# Fitting a minibinder to a long helix of a bacterial transposase

The surface that the binder covers is mostly one side of a long helix, a strip of leucines, valines and alanines with charged residues along its edges. It belongs to a putative bacterial transposase, and our sequence may represent just one domain of that protein.

Here is the target: MARYSKEQKEAIKKRMMPPENMSIPKLSKETGITVTTLYNWRKELRASGKAAPCDEDRPDSWSSRDKFLIVHETYTMNEEELARYCREKGLYVEQVISWRNSCEEANDGQSLKVRELMHEVSQVKKDHKKLAQELRRKDKALAEAAALLVLRKKVQAIWGENEDD

And here is the starting design, an 87-residue minibinder: SEEERIFAELLAIEEQIEELFEEALDIFADMFAAIDGIFPGDDDDDDGDDDTDDHADSIRRSIARLREIIQRLKELMEKFRRLLARL

This is the structural model for those sequences.
């Protein structure tokens, strides 16, 4: 069993990344983790933090697909929204801007076509979500109507009148 | 009675709506699989150029079908609203 949990290791690795940029000697002093261990963790970060070299099926790496999806997802965000998104994802705004520029420079008819498709996908997904919300309201109304019809049938049975049409 | 007939029609509309939502979910799943096919990895050297166009066409067809489903759902929900108001 490793001395440090996955959660502890990932938290410490985040502290070595921008914006915090904690130095290894300082971080070692604060945490009690050896300089050698922190150096090895920083090496892992640099090997995996470069967008191109990771080819494993791990959620902590940024494939070309992931970079493209992030650019598309953030395309319409204002500065505040982008900064918040980057904080939540462990990104730098400069990384996302760099990926945007790389997409635009490599951009030909294929890249423009894909960008337009992803926009349409987003619009259709939004419309579907709105309809799903409307459905919840209508399901509630249907359940209420069903309860009233059951009550009406019971009243009619008590008085012995026309129960069938 | 008329109320029971309206309620039966409401149930039929609800079933149609549920079927269309399930179809839409299946189409979303197929569409995301096609999106993954556009982005097979960082290395594009070993992938054929025609595969990207085929995936883009598949995504385009999925979007068109989803738009049809959404339009039909709007119609069914309006019909549902009108029938419910008669109860």
């Amino acid at each position: 069993m490793a001395r440090y949990s996955k959660e502890q290791k990932e938290a410490i690795k985040k502290r070595m990344m921008p914006p915090e940029n904690m130095s290894i000697p300082k971080l070692s002093k604060e945490t009690g983790i050896t300089v050698t261990t922190l150096y090895n963790w920083r090496k892992e970060l640099r090997a995996s933090g470069k967008a191109a070299p990771c080819d494993e099926d791990r959620p902590d790496s940024w494939s070309s697909r992931d970079k493209f999806l992030i650019v598309h997802e953030t395309y319409t965000m204002n500065e505040e929204e982008l900064a918040r998104y980057c904080r939540e994802k462990g990104l730098y705004v400069e990384q996302v801007i760099s990926w945007r520029n790389s997409c635009e420079e490599a951009n030909d008819g294929q890249s423009l076509k894909v960008r337009e498709l992803m926009h349409e996908v987003s619009q259709v997904k939004k419309d579907h979500k709105k309809l799903a919300q409307e459905l919840r309201r209508k399901d509630k109304a249907l359940a209420e109507a069903a309860a009233l019809l059951v009550l009406r049938k019971k009243v009619q049975a008590i008085w012995g009148e026309n129960e069938d049409d | 009675s008329e109320e029971e007939r309206i309620f039966a029609e409401l149930l039929a509309i609800e079933e149609q709506i549920e079927e269309l939502f399930e179809e839409a979910l299946d189409i979303f799943a197929d569409m995301f699989a096609a999106i993954d096919g556009i982005f097979p990895g960082d290395d594009d050297d070993d992938d054929g150029d025609d595969d990207t166009d085929d995936h883009a066409d598949s995504i385009r067809r999925s979007i068109a079908r989803l738009r049809e489903i959404i339009q039909r759902l709007k119609e069914l929900m309006e019909k549902f609203r009108r029938l419910l108001a008669r109860l």

Every structure and every effect on binding that we discuss is a computational prediction, and none is a measurement.

The binder lays two helices, joined by an acidic loop, along that strip. Its Phe7 sits against the target's Leu142, Ala145, Ala146 and Leu149, while its Ile59 meets the target's Leu117 toward the other end. A script chooses the edits, always in the binder, and each trial is built on the running best and compared with it.

## Trial 1: Phe32→Asp and Ile70→Thr

Together, Phe32→Asp and Ile70→Thr leave the binder's predicted hold on the target tighter than that of the starting design. In the first helix, Phe32 only grazes the target's Val121 and Lys125, whereas Asp32 forms a salt bridge with that lysine. In the second, Ile70 lies against the target's Val124, Asp127, His128 and Leu131, and the smaller threonine keeps only Leu131 as the binder repositions.

Trading a little-used ring for a charge pair makes chemical sense, but we cannot divide the credit. Both edits go forward.

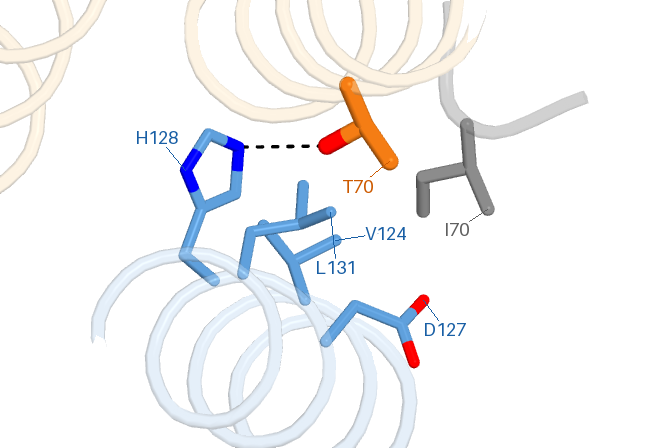
Ile70→Thr beside the target's Val124, Asp127, His128 and Leu131, with the old side chain in gray, the new one in orange and target residues in blue. These views use one predicted model apiece and draw its polar contacts as dashes; the description keeps to bonds found in a majority of the models.

## Trial 2: Ile63→Leu

Relative to the running best, Ile63→Leu is predicted to bind about the same. Ile63, in the second helix, rests against the target's Glu120 and Val121. Leucine keeps both and also reaches Val124. The site seems content with either of these equally sized hydrophobic side chains, and isoleucine stays.

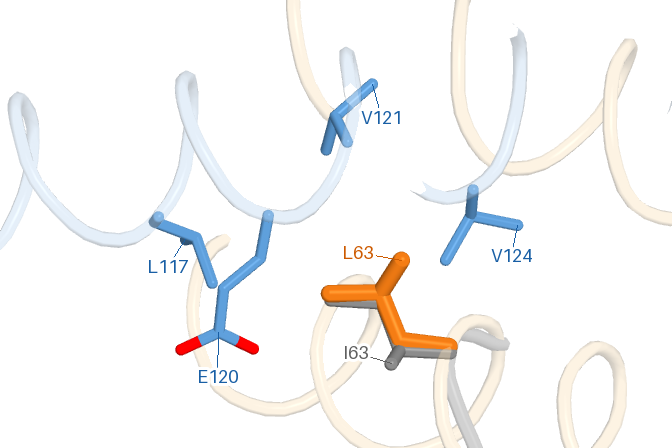
Ile63→Leu near the target's Leu117, Glu120, Val121 and Val124, with the old binder laid onto the new pose.

## Trial 3: Phe7→Trp, Phe28→Ser, Arg60→Lys and Met77→Asp

Carrying Phe7→Trp, Phe28→Ser, Arg60→Lys and Met77→Asp, the binder is expected to attach less firmly. No reliable placement emerges, so we can reason only from the old contacts. Phe7 covers the target's patch from Leu142 to Leu149, Phe28 lies across its Val124, Lys125 and His128, and Met77 meets its Leu131, Glu134, Leu135 and Lys138. Arg60 is at the fringe.

Tryptophan may crowd its patch, serine gives up a broad ring, and aspartate brings charge near leucines. Any of these could be costly, and none of the edits is kept.

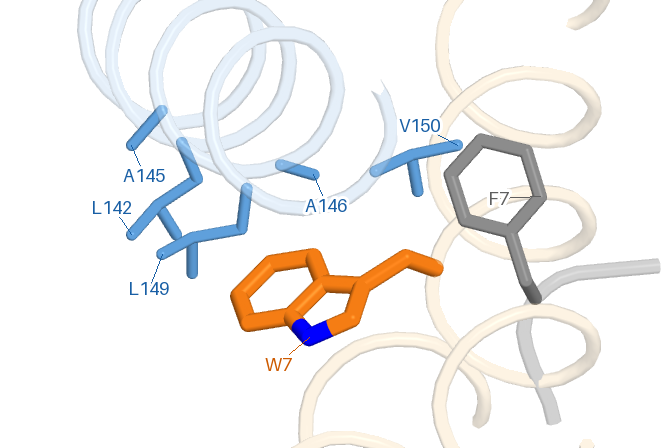
Phe7→Trp with the target's Leu142, Ala145, Ala146, Leu149 and Val150.

## Trial 4: Phe21→Leu and Ile59→Tyr

Predicted affinity after Phe21→Leu and Ile59→Tyr stands far below that of the running best. Beforehand, Phe21 in the first helix contacts the target's Leu131, Ala132 and Leu135, and Ile59 in the second contacts its Leu117. Afterward, the binder's position is too uncertain to read. A bulky tyrosine might not fit where isoleucine does, but this pair alone cannot tell us which edit is responsible. We drop both.

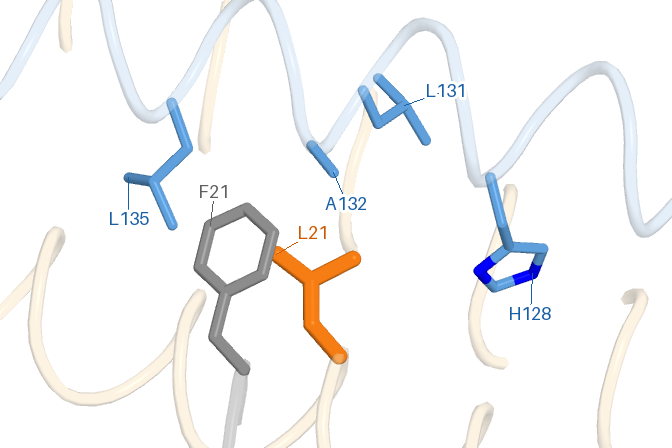
Phe21→Leu with the target's His128, Leu131, Ala132 and Leu135.

## Trial 5: Ala56→Met

Introduced into the binder, Ala56→Met improves the computed affinity. Ala56, early in the second helix, only just reaches the target's Leu117. Methionine extends across Lys113, Val114 and Leu117. The binder also adjusts its position, bringing its Asp36 against the target's Tyr39.

The likely explanation is that a long, flexible, nonpolar side chain covers surface that alanine leaves open, including the hydrocarbon stem of the lysine. Met56 joins the running best.

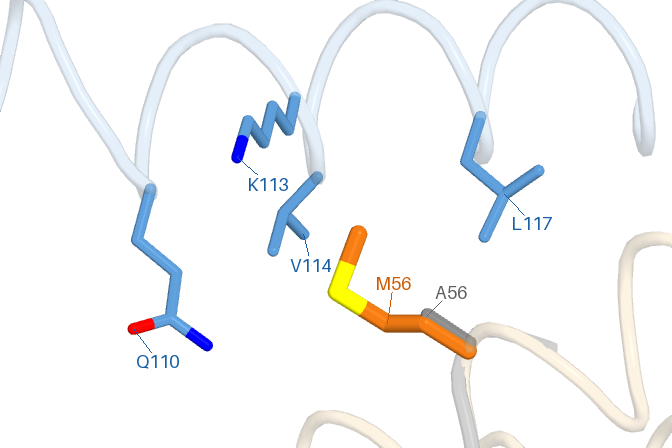
Ala56→Met beside the target's Gln110, Lys113, Val114 and Leu117, with the old binder laid onto the new pose.

## Trial 6: Phe28→Ile, Asp30→Thr, Ile35→Ala and Met77→Asn

The set of Phe28→Ile, Asp30→Thr, Ile35→Ala and Met77→Asn loosens the modelled hold on the target. Ile28 keeps the target's His128 but loses Val124 and Lys125. Ala35 keeps its Met118 but loses Val121. Asn77 merely brushes its Lys138, where methionine also reaches Leu131, Glu134 and Leu135. Thr30 gives up a contact that is faint to begin with.

The binder moves, and its Met31 picks up the target's Lys125, but overall the nonpolar coverage thins. That plausibly explains the loss without singling out an edit, and the running best stands.

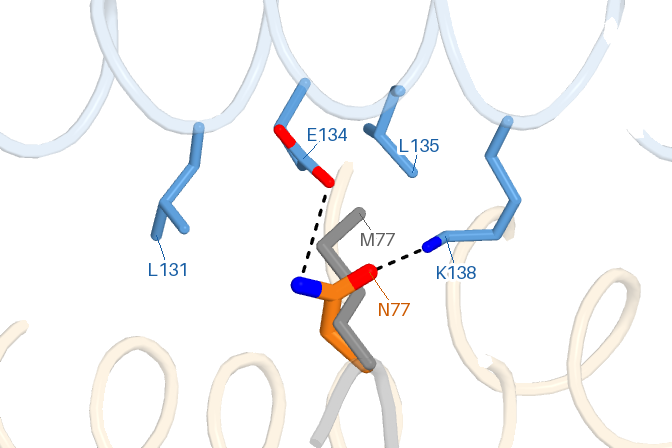
Met77→Asn with the target's Leu131, Glu134, Leu135 and Lys138.

## Trial 7: Ala29→Gln

Compared with the running best, Ala29→Gln probably binds about the same, according to the prediction. Neither side chain at this first-helix position makes a lasting contact with the target, which presumably explains the indifference. Elsewhere, the binder's Asp36 and Phe39 let go of the target's Tyr39 and Val114 at no evident cost. We keep alanine.

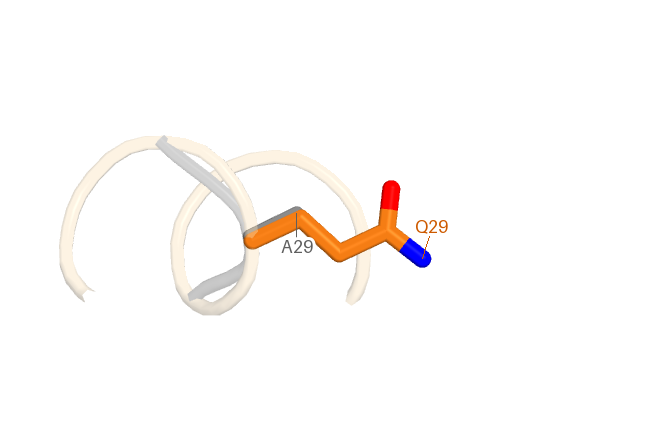
Ala29→Gln, with the old binder laid onto the new pose and no target residue close enough to draw.

## Trial 8: Thr70→Ala

With Thr70→Ala, the binder is predicted to attach more firmly. Threonine touches the target's Leu131, while alanine sits against His128 instead. Now look at the neighbours. As the binder resettles, its Leu66 and Ile69 both come against His128, and Leu66 adds a backbone hydrogen bond to it, although the binder's Phe21 loses that histidine.

We can infer that a small side chain, and one well suited to a helix, lets the second helix close in around His128. Ala70 is carried forward.

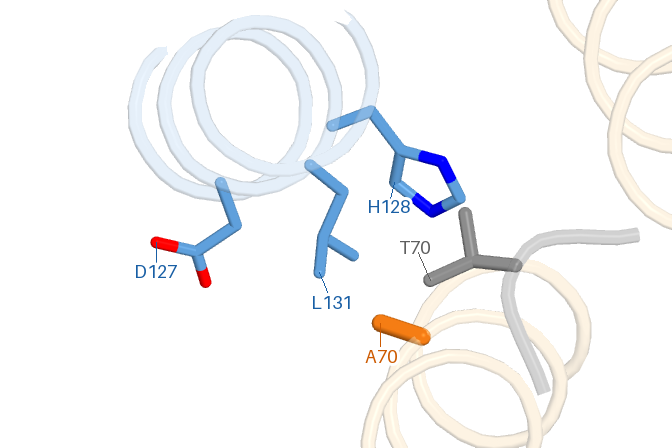
Thr70→Ala with the target's Asp127, His128 and Leu131.

## Trial 9: Lys74→Arg

Computed affinity after Lys74→Arg stands about level with that of the running best. Lys74, in the second helix, skims the target's Leu131, and arginine makes a salt bridge to its Asp127. Meanwhile, the binder's Asp32 loses a salt bridge to the target's Arg65. The changes may cancel, or an exposed charge pair may be worth little in competition with water. Lysine remains.

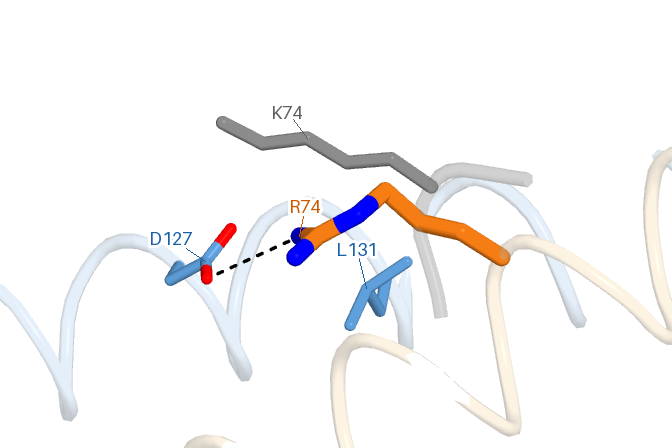
Lys74→Arg with the target's Asp127 and Leu131.

## Trial 10: Phe21→Ser

Placed in the binder, Phe21→Ser gives an improved predicted affinity. The ring lies against the target's Leu131, Ala132 and Leu135, and serine retains only a light touch on Leu135, so the local contacts do not explain the gain. Nearby, though, the binder's Glu14 gains a salt bridge to the target's Lys138, and its Ile17 reaches the same lysine.

Perhaps removing the ring lets these neighbours settle better. The result also casts suspicion on Ile59→Tyr in trial 4, although leucine at binder position 21 is never tested alone. We carry Ser21 forward.

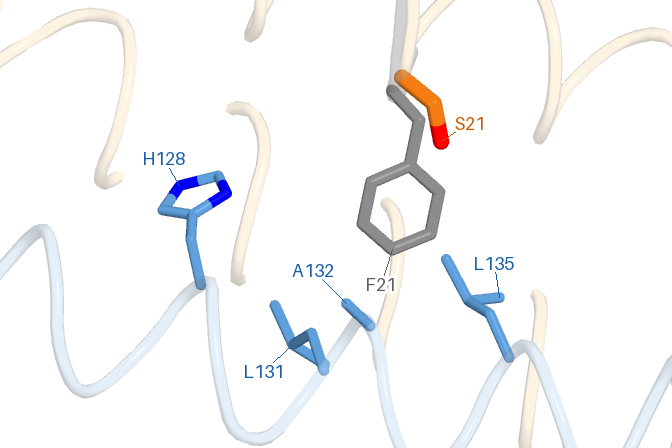
Phe21→Ser with the target's His128, Leu131, Ala132 and Leu135.

## Trial 11: Leu66→Val and Phe80→His

Leu66→Val and Phe80→His, both in the second helix, leave the expected hold looser than that of the running best. Val66 still meets the target's Val124, but loses both the packing and the backbone hydrogen bond to His128. His80 keeps the partners of phenylalanine, the target's Lys138 and Leu142, though with a more polar ring.

As the binder shifts, its Ile69 also leaves His128, and its Phe7 leaves the target's Leu142 and Ala145. Either edit could lie behind this disturbance, and neither is retained.

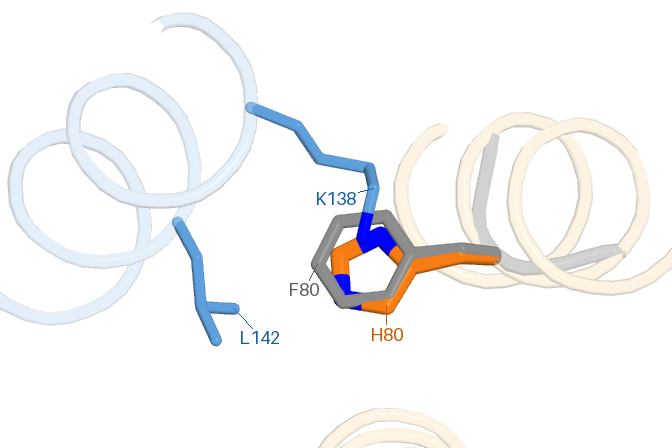
Phe80→His beside the target's Lys138 and Leu142, with the old binder laid onto the new pose.

## Trial 12: Phe7→Met

Relative to the running best, Phe7→Met is modelled as binding about equally well. Methionine covers the same target residues as the ring: Leu142, Ala145, Ala146 and Leu149. This patch apparently accepts a sizeable nonpolar side chain without requiring an aromatic one. Phe7 stays in place.

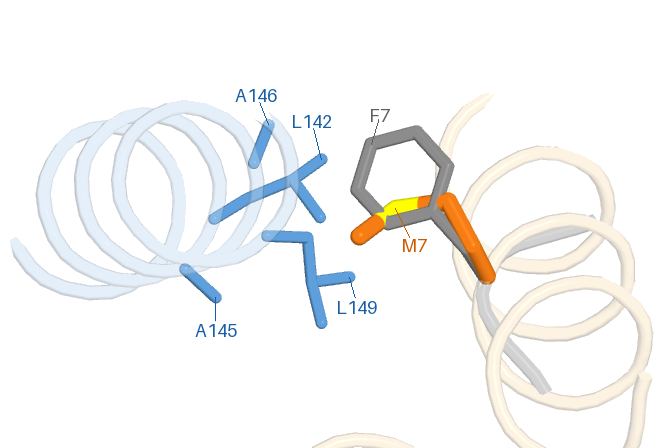
Phe7→Met beside the target's Leu142, Ala145, Ala146 and Leu149, with the old binder laid onto the new pose.

## Trial 13: Leu11→Phe, Glu14→Gln, Ile17→Met and Met77→Phe

Bearing Leu11→Phe, Glu14→Gln, Ile17→Met and Met77→Phe, the binder is expected to attach more firmly. Phe11 rests against the target's Leu142, which leucine hardly reaches. Glu14 sits uncomfortably near the target's Asp139, and neutral glutamine hydrogen-bonds to it instead, giving up the salt bridge to Lys138. Met17 keeps the target's Leu135 but loses Lys138. Phe77 adds its Leu131 to the existing contacts with Glu134, Leu135 and Lys138.

Fuller coverage of the leucines and relief of a repulsion are both plausible contributors, even though the binder's Glu18 now approaches Asp139. The edits go forward as a group, with their individual shares unknown.

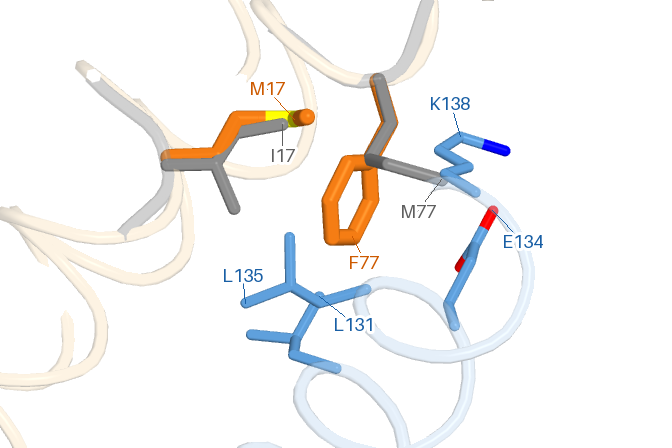
Met77→Phe and Ile17→Met beside the target's Leu131, Glu134, Leu135 and Lys138, with the old binder laid onto the new pose.

## Trial 14: Asp44→Ser

After Asp44→Ser, predicted affinity is roughly level with that of the running best. This position lies in the binder's acidic loop, and neither residue engages the target consistently. The binder's placement changes, but this particular charge appears to contribute little. Aspartate stays.

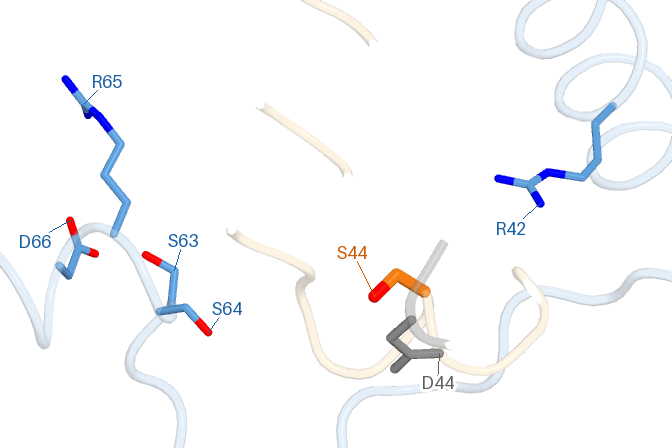
Asp44→Ser with the target's Arg42, Ser63, Ser64, Arg65 and Asp66.

## Trial 15: Asp51→Ala

Introducing Asp51→Ala largely conserves the computed affinity. At the start of the second helix, aspartate has no regular partner, while alanine touches the target's Tyr39. The binder's Asp30 and Asp47 gain salt bridges to the target's Arg3 and Arg42, but its Gln14 and Ile35 lose packing against the target's Asp139 and Val121. Gains away from the long helix may simply offset losses along it, and the edit is set aside.

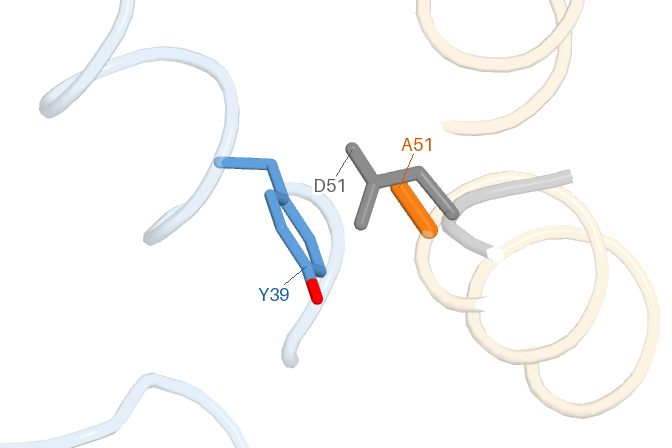
Asp51→Ala beside the target's Tyr39, with the old binder laid onto the new pose.

## Trial 16: Phe39→Lys

Phe39→Lys leaves the predicted hold much as it is in the running best. By now, this loop phenylalanine only grazes the target's Val114 and Met118, and lysine finds no lasting partner. The binder moves, and its Asp53 loses a hydrogen bond to the target's Gln110. Both contacts seem dispensable, and the running best is unchanged.

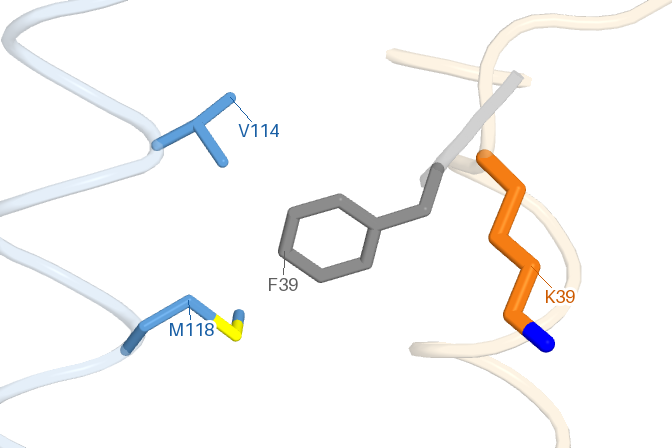
Phe39→Lys with the target's Val114 and Met118.

## The final design

The best design overall comes from trial 13: SEEERIFAELFAIQEQMEELSEEALDIFADMDAAIDGIFPGDDDDDDGDDDTDDHMDSIRRSIARLREIAQRLKELFEKFRRLLARL

It differs from the start by Leu11→Phe, Glu14→Gln, Ile17→Met, Phe21→Ser, Phe32→Asp, Ala56→Met, Ile70→Ala and Met77→Phe. It is predicted to bind far better than the starting design, and its interface is modelled with confidence.

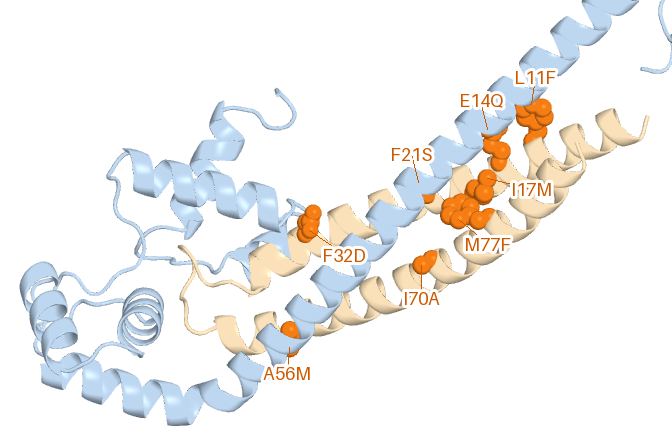
The whole final complex, with the target in pale blue, the binder in pale orange and the side chains that differ from the start as orange spheres.

## What this target wants from a binder

The predictions favor nonpolar coverage along the whole helical strip. At one end, the binder's Met56 and Ile59 cover the target's Leu117. In the middle, its Phe28, Ile35, Ile63 and Leu66 cover the stretch from Met118 to His128. Farther along, its Phe77, Phe80, Phe11 and Phe7 cover the target from Leu131 to Leu149. Leucine serves as well as isoleucine at binder position 63, and methionine as well as phenylalanine at 7.

Size has to suit the site. The clearest evidence, from single edits, favors a long side chain at binder position 56 and small ones at 21 and 70, the latter apparently making room for the target's His128. Along the edges, the favored design pairs its Asp32 with the target's Lys125 and its neutral Gln14 with Asp139, though both arrive with other edits. It also keeps salt bridges from its Glu3, Glu4 and Arg67 to the target's Arg152, Lys153 and Glu120.

The predictions disfavor combinations that put smaller or more polar residues at binder positions 28, 35, 66, 77 and 80, or bulkier ones at 7 and 59, although no trial isolates those edits. The changes tried in the loop and the extra salt bridges at the periphery bring no predicted gain, so the models favor attending first to the fit against the long helix.